# Substitutions at a Nanobody–Hydrolase Interface

The starting design was a 118-residue nanobody, modelled against a largely helical surface of a haloacid dehalogenase-like hydrolase from the Terrabacteria group.

Target sequence: MKKYILFDHDGVLVDTEFWYYKAGERALADIGFTLDKDQYLRDMTQSLGTWSQARAAGIDEQTISKQREVRNVYYQEYLRTEAIEIEGVVEALAELSKYVRMPS

Starting design: QVQLQESGGGLVQAGGSLRLSCAASGYSISGYTIGWYRQAPGKEREFVAAIFTSGDTEYADSVKGRFTISRDNAKNTVYLQMNSLKPEDTAVYYCAALDLPSESWSYWGQGTQVTVSS

Predicted complex (target, then binder):
């Protein structure tokens, strides 16, 4: 189940953590590295970030720096695309709330 | 900015239970990975538990099976249920929110004291 985060001034719900992970996964896949999700979650709790697995595998800092920029581009694209798709969900939820709050 | 406030600490006998709360203001807590850390006097702050926005959880080995982290988005609060408490669990407990751009715990509460007597 996908979780949503409300963007304050647009009212758009986007699961930013999910897409941040997907952007990193894609940026690492571009250079042939498969990001392990369970280790990623542990790394994030230790403030080791998205790139610790790649660094441990010997991928150099110049390549990591380039792919960090690529990850940021993918992340913004995902957020923009998901914001458009979620606008319809927000409208549907607003309509649905009229019926949930109707007097019994 | 995200503001976090811990509550629910106190004095409890070994084997007892406490539930800590981490309430947020300024933002919906549902959008953040929330973690609990603890710090005993003279020691470094150590990881206890985290709950991700996906609902996935992580626990330190020392608390696994005894502590449970959970999220209540309607109350904008994360809980840490602490069972089978031991004297070594005595510490100040902090909640924190993960900041995605920095990939680090950038927002911290003030802490709540947990004291477990033998």
């Amino acid at each position: 189940m996908k979780k949503y985060i409300l963007f304050d001034h647009d009212g758009v719900l986007v699961d930013t953590e999910f897409w941040y992970y997907k952007a990193g996964e894609r940026a690492l896949a571009d250079i042939g590295f498969t990001l392990d999700k369970d280790q990623y979650l542990r790394d994030m709790t230790q403030s080791l970030g998205t790139w610790s697995q790649a660094r441990a595998a010997g991928i150099d800092e110049q390549t990591i720096s380039k792919q960090r920029e690529v990850r940021n581009v993918y992340y913004q694209e995902y957020l923009r695309t998901e914001a458009i798709e979620i606008e319809g969900v927000v409208e549907a939820l607003a309509e649905l709330s009229k019926y949930v709050r109707m007097p019994s | 900015q995200v503001q976090l406030q811990e509550s629910g600490g106190g004095l409890v006998q070994a084997g007892g239970s406490l539930r800590l709360s981490c309430a947020a203001s300024g933002y919906s807590i549902s959008g953040y990975t929330i973690g609990w850390y603890r710090q005993a006097p003279g020691k470094e702050r150590e990881f206890v538990a985290a709950i991700f926005t996906s609902g996935d959880t992580e626990y330190a080995d020392s608390v696994k099976g005894r502590f449970t982290i959970s999220r209540d988005n309607a109350k904008n609060t994360v809980y840490l249920q602490m069972n089978s408490l031991k004297p070594e669990d005595t510490a100040v407990y902090y909640c924190a929110a993960l900041d995605l751009p920095s990939e680090s715990w950038s927002y911290w509460g003030q802490g709540t004291q947990v004291t477990v007597s033998s």

All structures and outcomes here were computed, and none was measured. Numbering is sequential along each chain and follows no antibody scheme. Residues belong to the binder unless assigned to the target.

All three binding loops took part. Thr33 in CDR1 and Thr53 in CDR2 hydrogen-bonded to target Glu17, while Phe52 lay against target Leu41 and Thr45. In CDR3, Leu100 and Glu103 met target Tyr20, and Leu98 covered target Met44. Trp105 joined the framework residues Tyr37 and Phe47 around target Thr45.

Each step altered the baseline, the best design up to that point, and was compared with it.

## Step 1: Ala50Leu/Thr53Val/Leu100Phe

In CDR2, Ala50 grazed target Thr45 and Thr53 bonded to target Glu17. In CDR3, Leu100 rested on target Thr16, Glu17 and Tyr20.

The substitutions were predicted to leave the nanobody binding less tightly. No reliable pose emerged. Valine lacks threonine's hydroxyl and the other replacements add bulk, so lost hydrogen bonding and crowding were both possible causes.

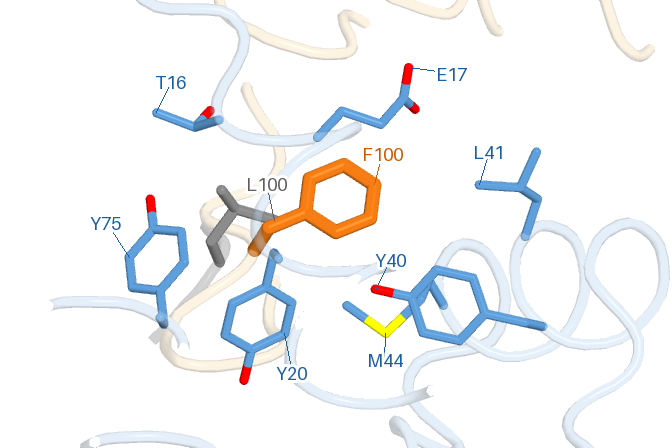
Leu100Phe near target Thr16, Glu17 and Tyr20, with the old side chain gray, the new one orange and target residues blue. Throughout, dashed lines are the polar contacts of just the one model drawn; the text goes by what most predictions agree on, which may be fewer bonds.

## Step 2: Gly31Ala/Thr53Arg/Leu98Ile/Glu103Asp

Gly31 in CDR1 brushed target Ile5, Thr53 held target Glu17, and Leu98 covered target Met44. Glu103 hydrogen-bonded to target Tyr20 and Thr50 and formed a salt bridge with target Arg71.

Predicted binding was greatly diminished, and the nanobody could not be placed with confidence. Aspartate keeps glutamate's charge but may have been too short to reach the same partners, although any of the substitutions could have contributed.

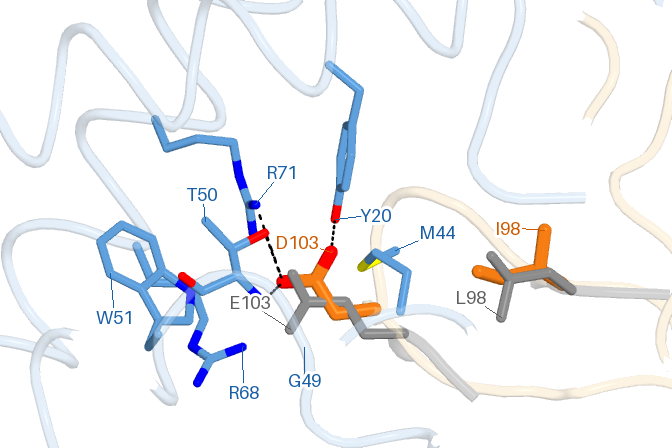
Glu103Asp and Leu98Ile with target Tyr20, Met44, Thr50 and Arg71.

## Step 3: Thr53Ala/Gly55Ala/Leu100Ala/Glu103Ile

Gly55 in CDR2 only skimmed target Lys3, whereas Thr53, Leu100 and Glu103 engaged the patch around target Glu17 and Tyr20.

The computed consequence was a large loss of binding, with no dependable pose. Removing a hydroxyl, a hydrophobic side chain and a carboxylate together probably stripped away much of the chemistry that matched this patch.

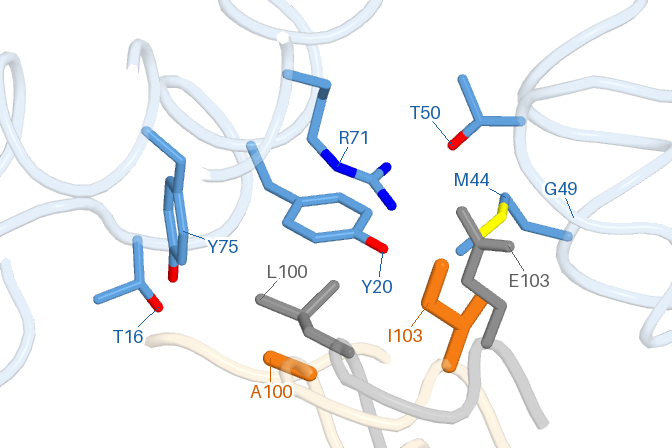
Glu103Ile and Leu100Ala laid onto the earlier design's pose, beside target Thr16, Tyr20, Thr50 and Arg71.

## Step 4: Phe52Asn

The ring of Phe52 in CDR2 lay across target Leu41 and Thr45, about one helical turn apart.

The variant was predicted to be a weaker binder than the baseline. Its placement was uncertain, but this lone substitution suggested that a small, polar amide could not replace a broad nonpolar face against the helix.

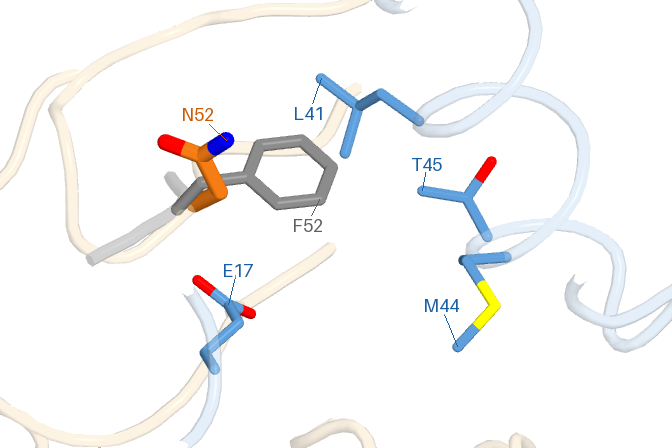
Phe52Asn with target Glu17, Leu41, Met44 and Thr45.

## Step 5: Leu100Met/Glu103Asp/Trp105Phe

These positions all lay in CDR3. Leu100 and Glu103 contacted target Tyr20, while Trp105 leaned on target Thr45 and hydrogen-bonded to its backbone.

In the model, the changes loosened binding and left the pose unresolved. Phenylalanine lacks tryptophan's ring NH, and aspartate again shortened the acid at 103. Either might have cost polar contacts, though neither was separated from the methionine.

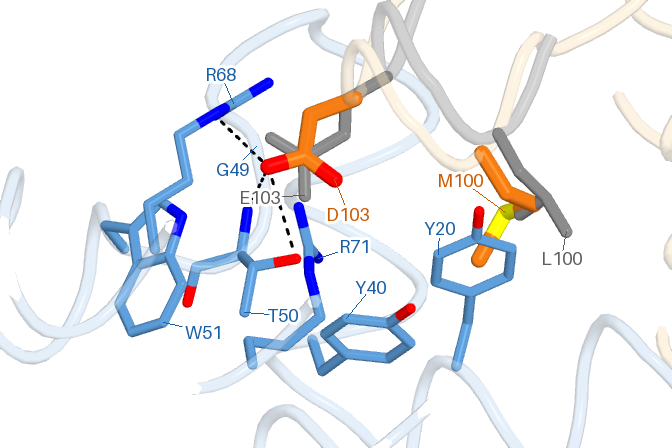
Glu103Asp and Leu100Met near target Tyr20, Thr50 and Arg71.

## Step 6: Asp56Ser/Leu98Phe/Leu100Lys/Ser104Asn

Asp56 in CDR2 formed a salt bridge with target Lys37. In CDR3, Leu98 met target Met44, Leu100 met target Tyr20, and Ser104 lightly touched target Ser47.

Computed binding fell sharply, and no trustworthy arrangement was found. The variant gave up a charge pair and put a charge where leucine had packed, both plausible penalties.

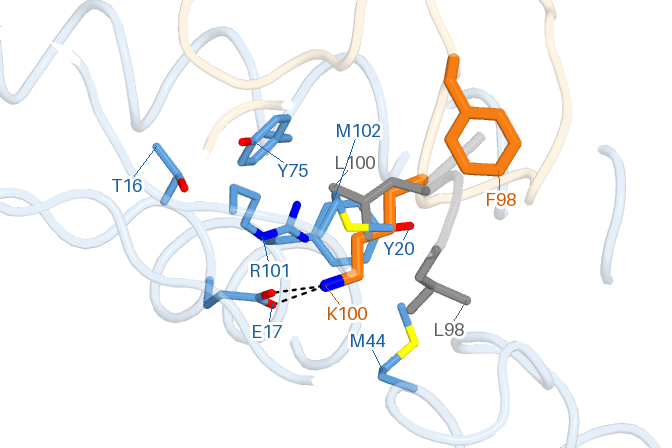
Leu100Lys and Leu98Phe with target Glu17, Tyr20 and Met44.

## Step 7: Gly31Leu/Ser54Arg/Pro101Met/Ser104Asp

Each original residue made only glancing contact: Gly31 with target Ile5, Ser54 in CDR2 with target Lys3, and Pro101 and Ser104 in CDR3 with target Tyr20 and Ser47, respectively.

The result was a predicted gain in binding, and this variant became the baseline. Arg54 formed a salt bridge with target Asp15 and lay against target Phe18, while Asp104 hydrogen-bonded to target Ser47. Leu31 and Met101 stayed peripheral. The pose shifted, bringing Phe52 against target Glu17 and costing Thr33 its backbone hydrogen bond to that residue. New polar contacts at the rim may have helped, but no single substitution could be credited.

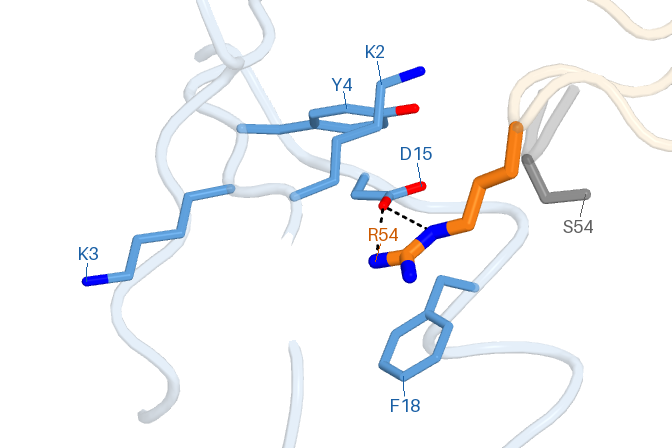
Ser54Arg with target Lys3, Asp15 and Phe18.

## Step 8: Thr33Leu/Phe52Met/Glu103Arg

Thr33 hydrogen-bonded to target Glu17, Phe52 spanned target Glu17, Leu41 and Thr45, and Glu103 paired with target Arg71.

Built from the new baseline, this variant was modelled as by far the weaker binder. It had no reliable pose. Reversing the charge at 103 could have turned attraction to target Arg71 into repulsion, alongside any cost of the other changes.

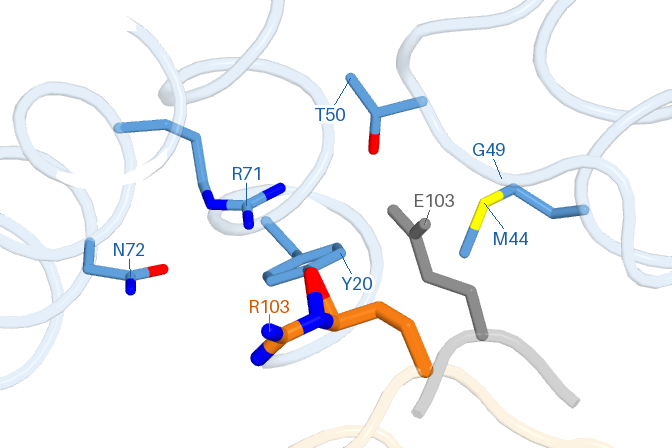
Glu103Arg near target Tyr20, Thr50 and Arg71.

## Step 9: Phe52His/Glu103Leu/Trp105Tyr

Phe52 and Trp105 both pressed on target Thr45, and Glu103 linked target Tyr20, Thr50 and Arg71.

The substitutions were predicted to leave binding much weaker, and the new contacts could not be established. Leucine cannot reproduce a carboxylate's polar bonds, and the smaller rings at 52 and 105 may also have fitted poorly.

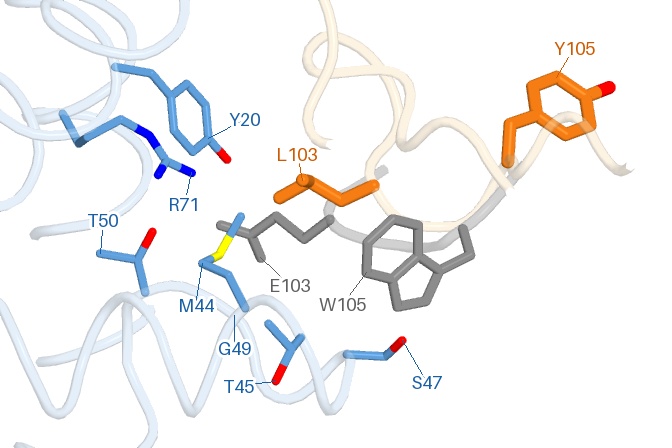
Glu103Leu and Trp105Tyr laid onto the earlier design's pose, beside target Tyr20, Thr45, Thr50 and Arg71.

## Step 10: Ile29Leu

Ile29 in CDR1 had no persistent contact with the target.

Predicted binding was essentially unaffected, and the baseline was kept. Leu29 found no lasting partner either, so exchanging similar side chains here probably changed little at the interface.

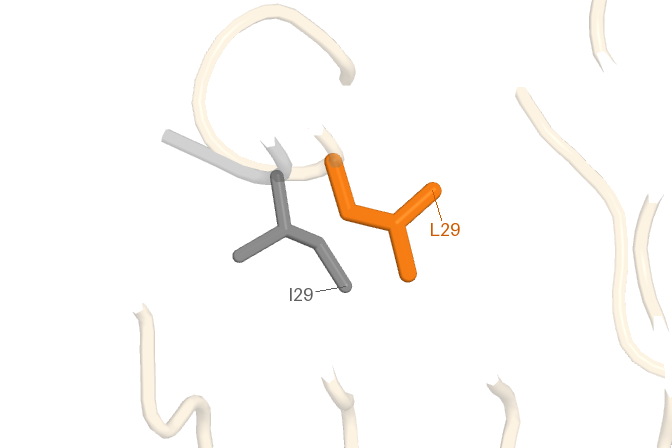
Ile29Leu, with no target residue close enough to be drawn.

## Step 11: Ile29Leu/Arg54Ser/Trp105Pro

Ile29 had no regular partner, Arg54 engaged target Asp15 and Phe18, and Trp105 lay against target Thr45, bonding to its backbone.

The computed effect on binding was a large loss. Leu29 and Ser54 made no stable contacts, and Pro105 only grazed target Met44, Thr45 and Ser47. The pose moved, adding some packing elsewhere, but Phe52 and the Thr53 backbone lost contacts with target Glu17, and Asp56 left target Leu41. Proline removes the indole and constrains the backbone, a plausible cause, although this step alone could not separate it from the loss of Arg54.

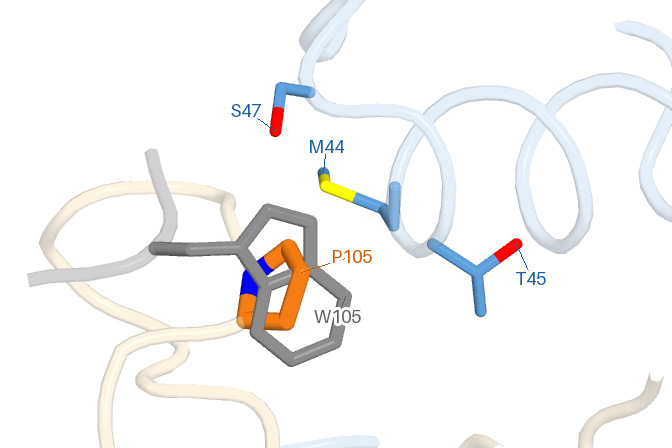
Trp105Pro with target Met44, Thr45 and Ser47.

## Step 12: Tyr27Lys/Leu100Met/Glu103Thr

Tyr27 in CDR1 made no sustained target contact. Leu100 rested on target Thr16, Glu17 and Tyr20, and Glu103 reached target Tyr20, Thr50 and Arg71.

This variant was predicted to be a much weaker binder, and its pose was uncertain. Threonine, short and uncharged, probably could not stand in for glutamate, though it was not tested alone.

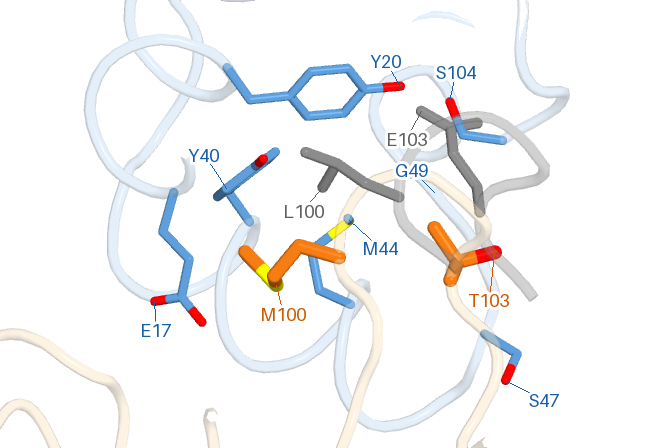
Glu103Thr and Leu100Met near target Glu17, Tyr20 and Met44.

## Step 13: Arg54Ser

Arg54 paired with target Asp15 and lay against target Phe18. This substitution restored the starting residue.

The nanobody was predicted to bind about as tightly as before, and the baseline kept Arg54. Ser54 had no lasting contact. As the pose shifted, Phe52 left target Glu17 and Thr33 regained its backbone bond there, perhaps in compensation. The salt bridge thus appeared dispensable. With Ile29Leu also neutral alone, Trp105Pro became the likeliest cause of the loss in step 11.

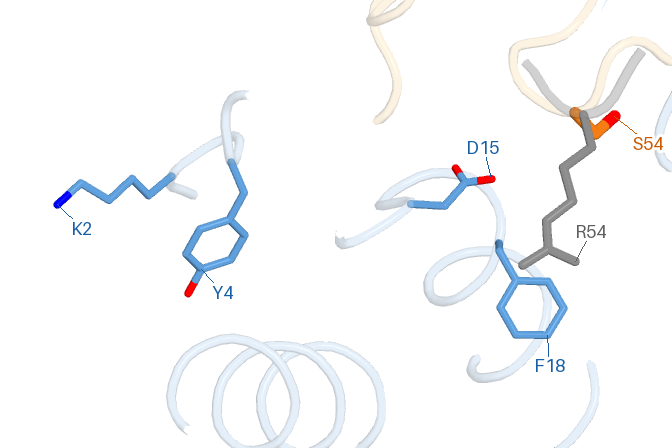
Arg54Ser with target Asp15 and Phe18.

## Step 14: Tyr27Arg/Leu31Pro/Glu58Arg

In CDR1, Tyr27 had no regular partner and Leu31 brushed target Leu6 and Phe7. Glu58 in CDR2 rested against target Arg42 and Thr45.

Predicted binding was enhanced, and all three substitutions entered the baseline. Arg58 formed a salt bridge with target Asp38 and lay along target Leu41, despite the nearby positive charge of target Arg42. Met101 also settled against target Tyr75. Since Arg27 and Pro31 made no persistent contacts, Arg58 offered the most direct explanation, but an indirect effect through CDR1 remained possible.

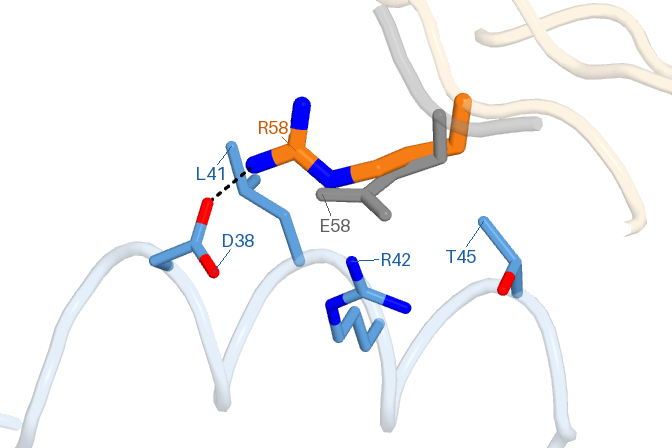
Glu58Arg with target Asp38, Leu41, Arg42 and Thr45.

## Step 15: Pro31Arg/Thr53Lys/Met101Tyr

Pro31 had no stable partner, Thr53 hydrogen-bonded to target Glu17, and Met101 lay against target Tyr20 and Tyr75.

The modelled consequence was a steep loss of binding, without a credible pose. Lysine might seem a natural partner for glutamate, but its length may have been incompatible with the close fit made by threonine. Added bulk at 31 or 101 could also have interfered.

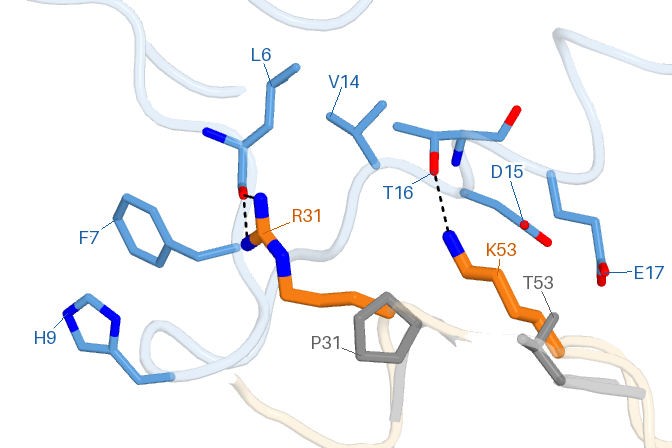
Thr53Lys and Pro31Arg near target Leu6, Phe7, Asp15 and Glu17.

## Step 16: Arg54Leu

Arg54 still formed its salt bridge with target Asp15 and contacted target Phe18.

The leucine variant was computed to be the weaker binder. Leu54 only skimmed target Lys3, Asp15 and Glu17. Because serine had been tolerated, albeit in an earlier baseline, the missing salt bridge was an incomplete explanation. More likely, a hydrophobic side chain suited these charged surroundings less well than either polar residue.

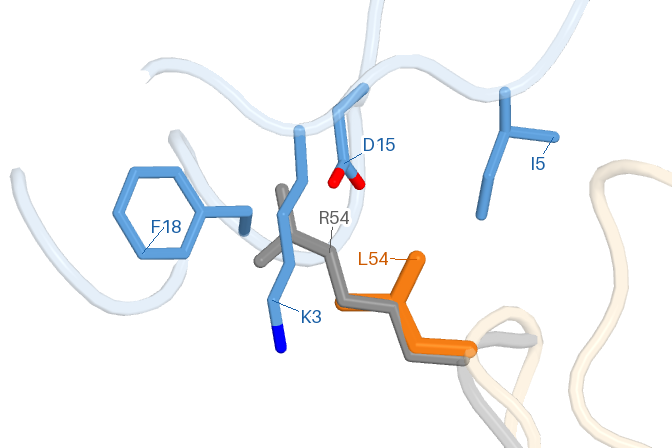
Arg54Leu with target Lys3, Asp15 and Phe18.

## Step 17: Thr53Ile

Thr53 sat against target Glu17, hydrogen-bonding through both backbone and side chain.

Isoleucine was predicted to leave the nanobody binding far less tightly. Ile53 kept the backbone bond and the packing but lost the side-chain bond. The pose also shifted, and Asp56 came away from target Leu41. Both amino acids branch at the beta carbon, so threonine's hydroxyl, perhaps with its smaller size, appeared to be what mattered.

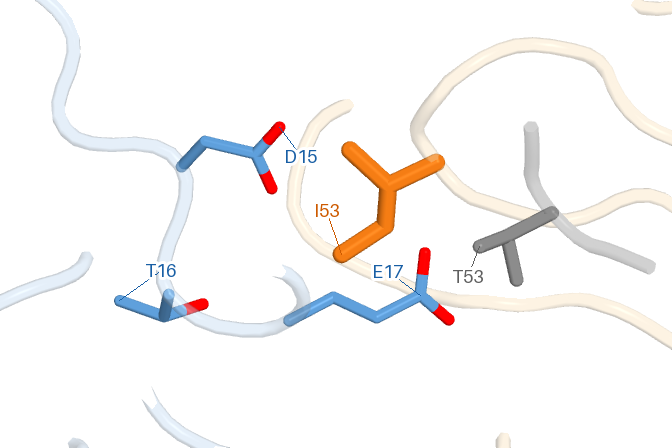
Thr53Ile with target Asp15, Thr16 and Glu17.

## Step 18: Thr33Ala

Thr33 in CDR1 also hydrogen-bonded to target Glu17 through its side chain.

Predicted binding was greatly enhanced, and the variant became the baseline. Ala33 hardly touched target Glu17, but Phe52 gained packing against target Met44, and Asp56 paired with target Lys37 as it had at the start. The Trp105 hydrogen bond moved from the backbone of target Thr45 to that of target Met44. A smaller side chain may have let the surrounding interface settle while Thr53 continued to satisfy the glutamate. Hydrogen bonds to the same partner evidently need not be equally valuable.

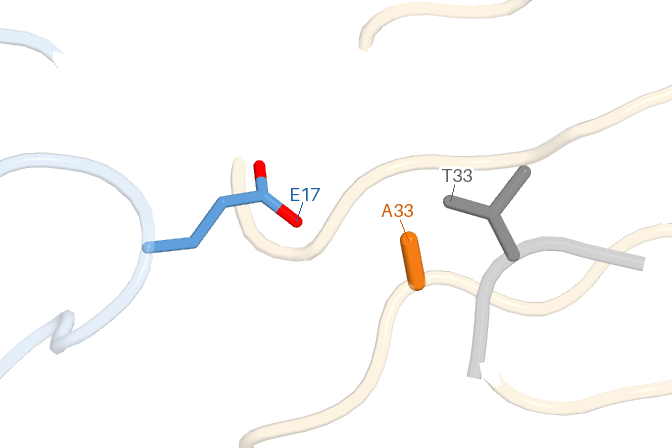
Thr33Ala beside target Glu17.

## What this target wants from a binder

The best design came from step 18 and carried Tyr27Arg/Gly31Pro/Thr33Ala/Ser54Arg/Glu58Arg/Pro101Met/Ser104Asp. It was predicted to bind far better than the starting design, with a confidently modelled interface.

Final design: QVQLQESGGGLVQAGGSLRLSCAASGRSISPYAIGWYRQAPGKEREFVAAIFTRGDTRYADSVKGRFTISRDNAKNTVYLQMNSLKPEDTAVYYCAALDLMSEDWSYWGQGTQVTVSS

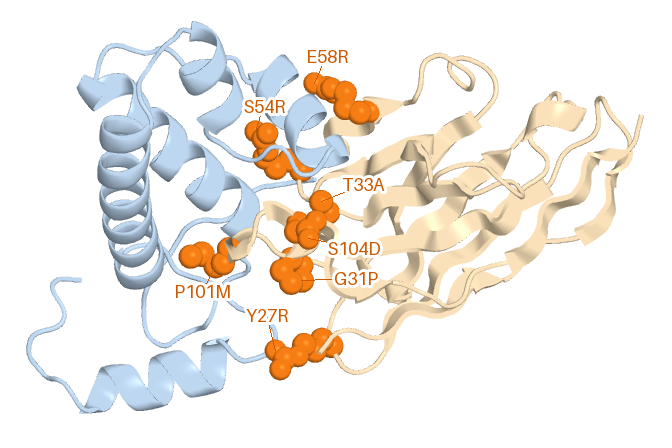
The whole final complex, with the target pale blue, the binder pale orange and side chains that differ from the start as orange spheres.

The clearest preferences came from single substitutions. The predictions favored a compact hydroxyl-bearing threonine at 53 against target Glu17, a small alanine at 33, and a broad nonpolar phenylalanine at 52 across target Leu41, Met44 and Thr45. Position 54 accepted either arginine or serine.

Combined substitutions gave less direct support for the rest. They favored keeping Trp105 at target Met44 and Thr45, hydrophobic Leu98 and Leu100 at target Met44 and Tyr20, and the long acidic Glu103 among target Tyr20, Thr50 and Arg71. Tyr37 and Phe47 also held target Thr45 but were never varied. Arg58, Met101 and Asp104 added contacts as members of favorable combinations.

The predictions disfavored isoleucine at 53, asparagine at 52, leucine at 54 and, by inference, proline at 105, as well as every combination that replaced Leu98, Leu100 or Glu103. Overall, they favored preserving these central contacts, trimming position 33 and adding complementary chemistry at the rim.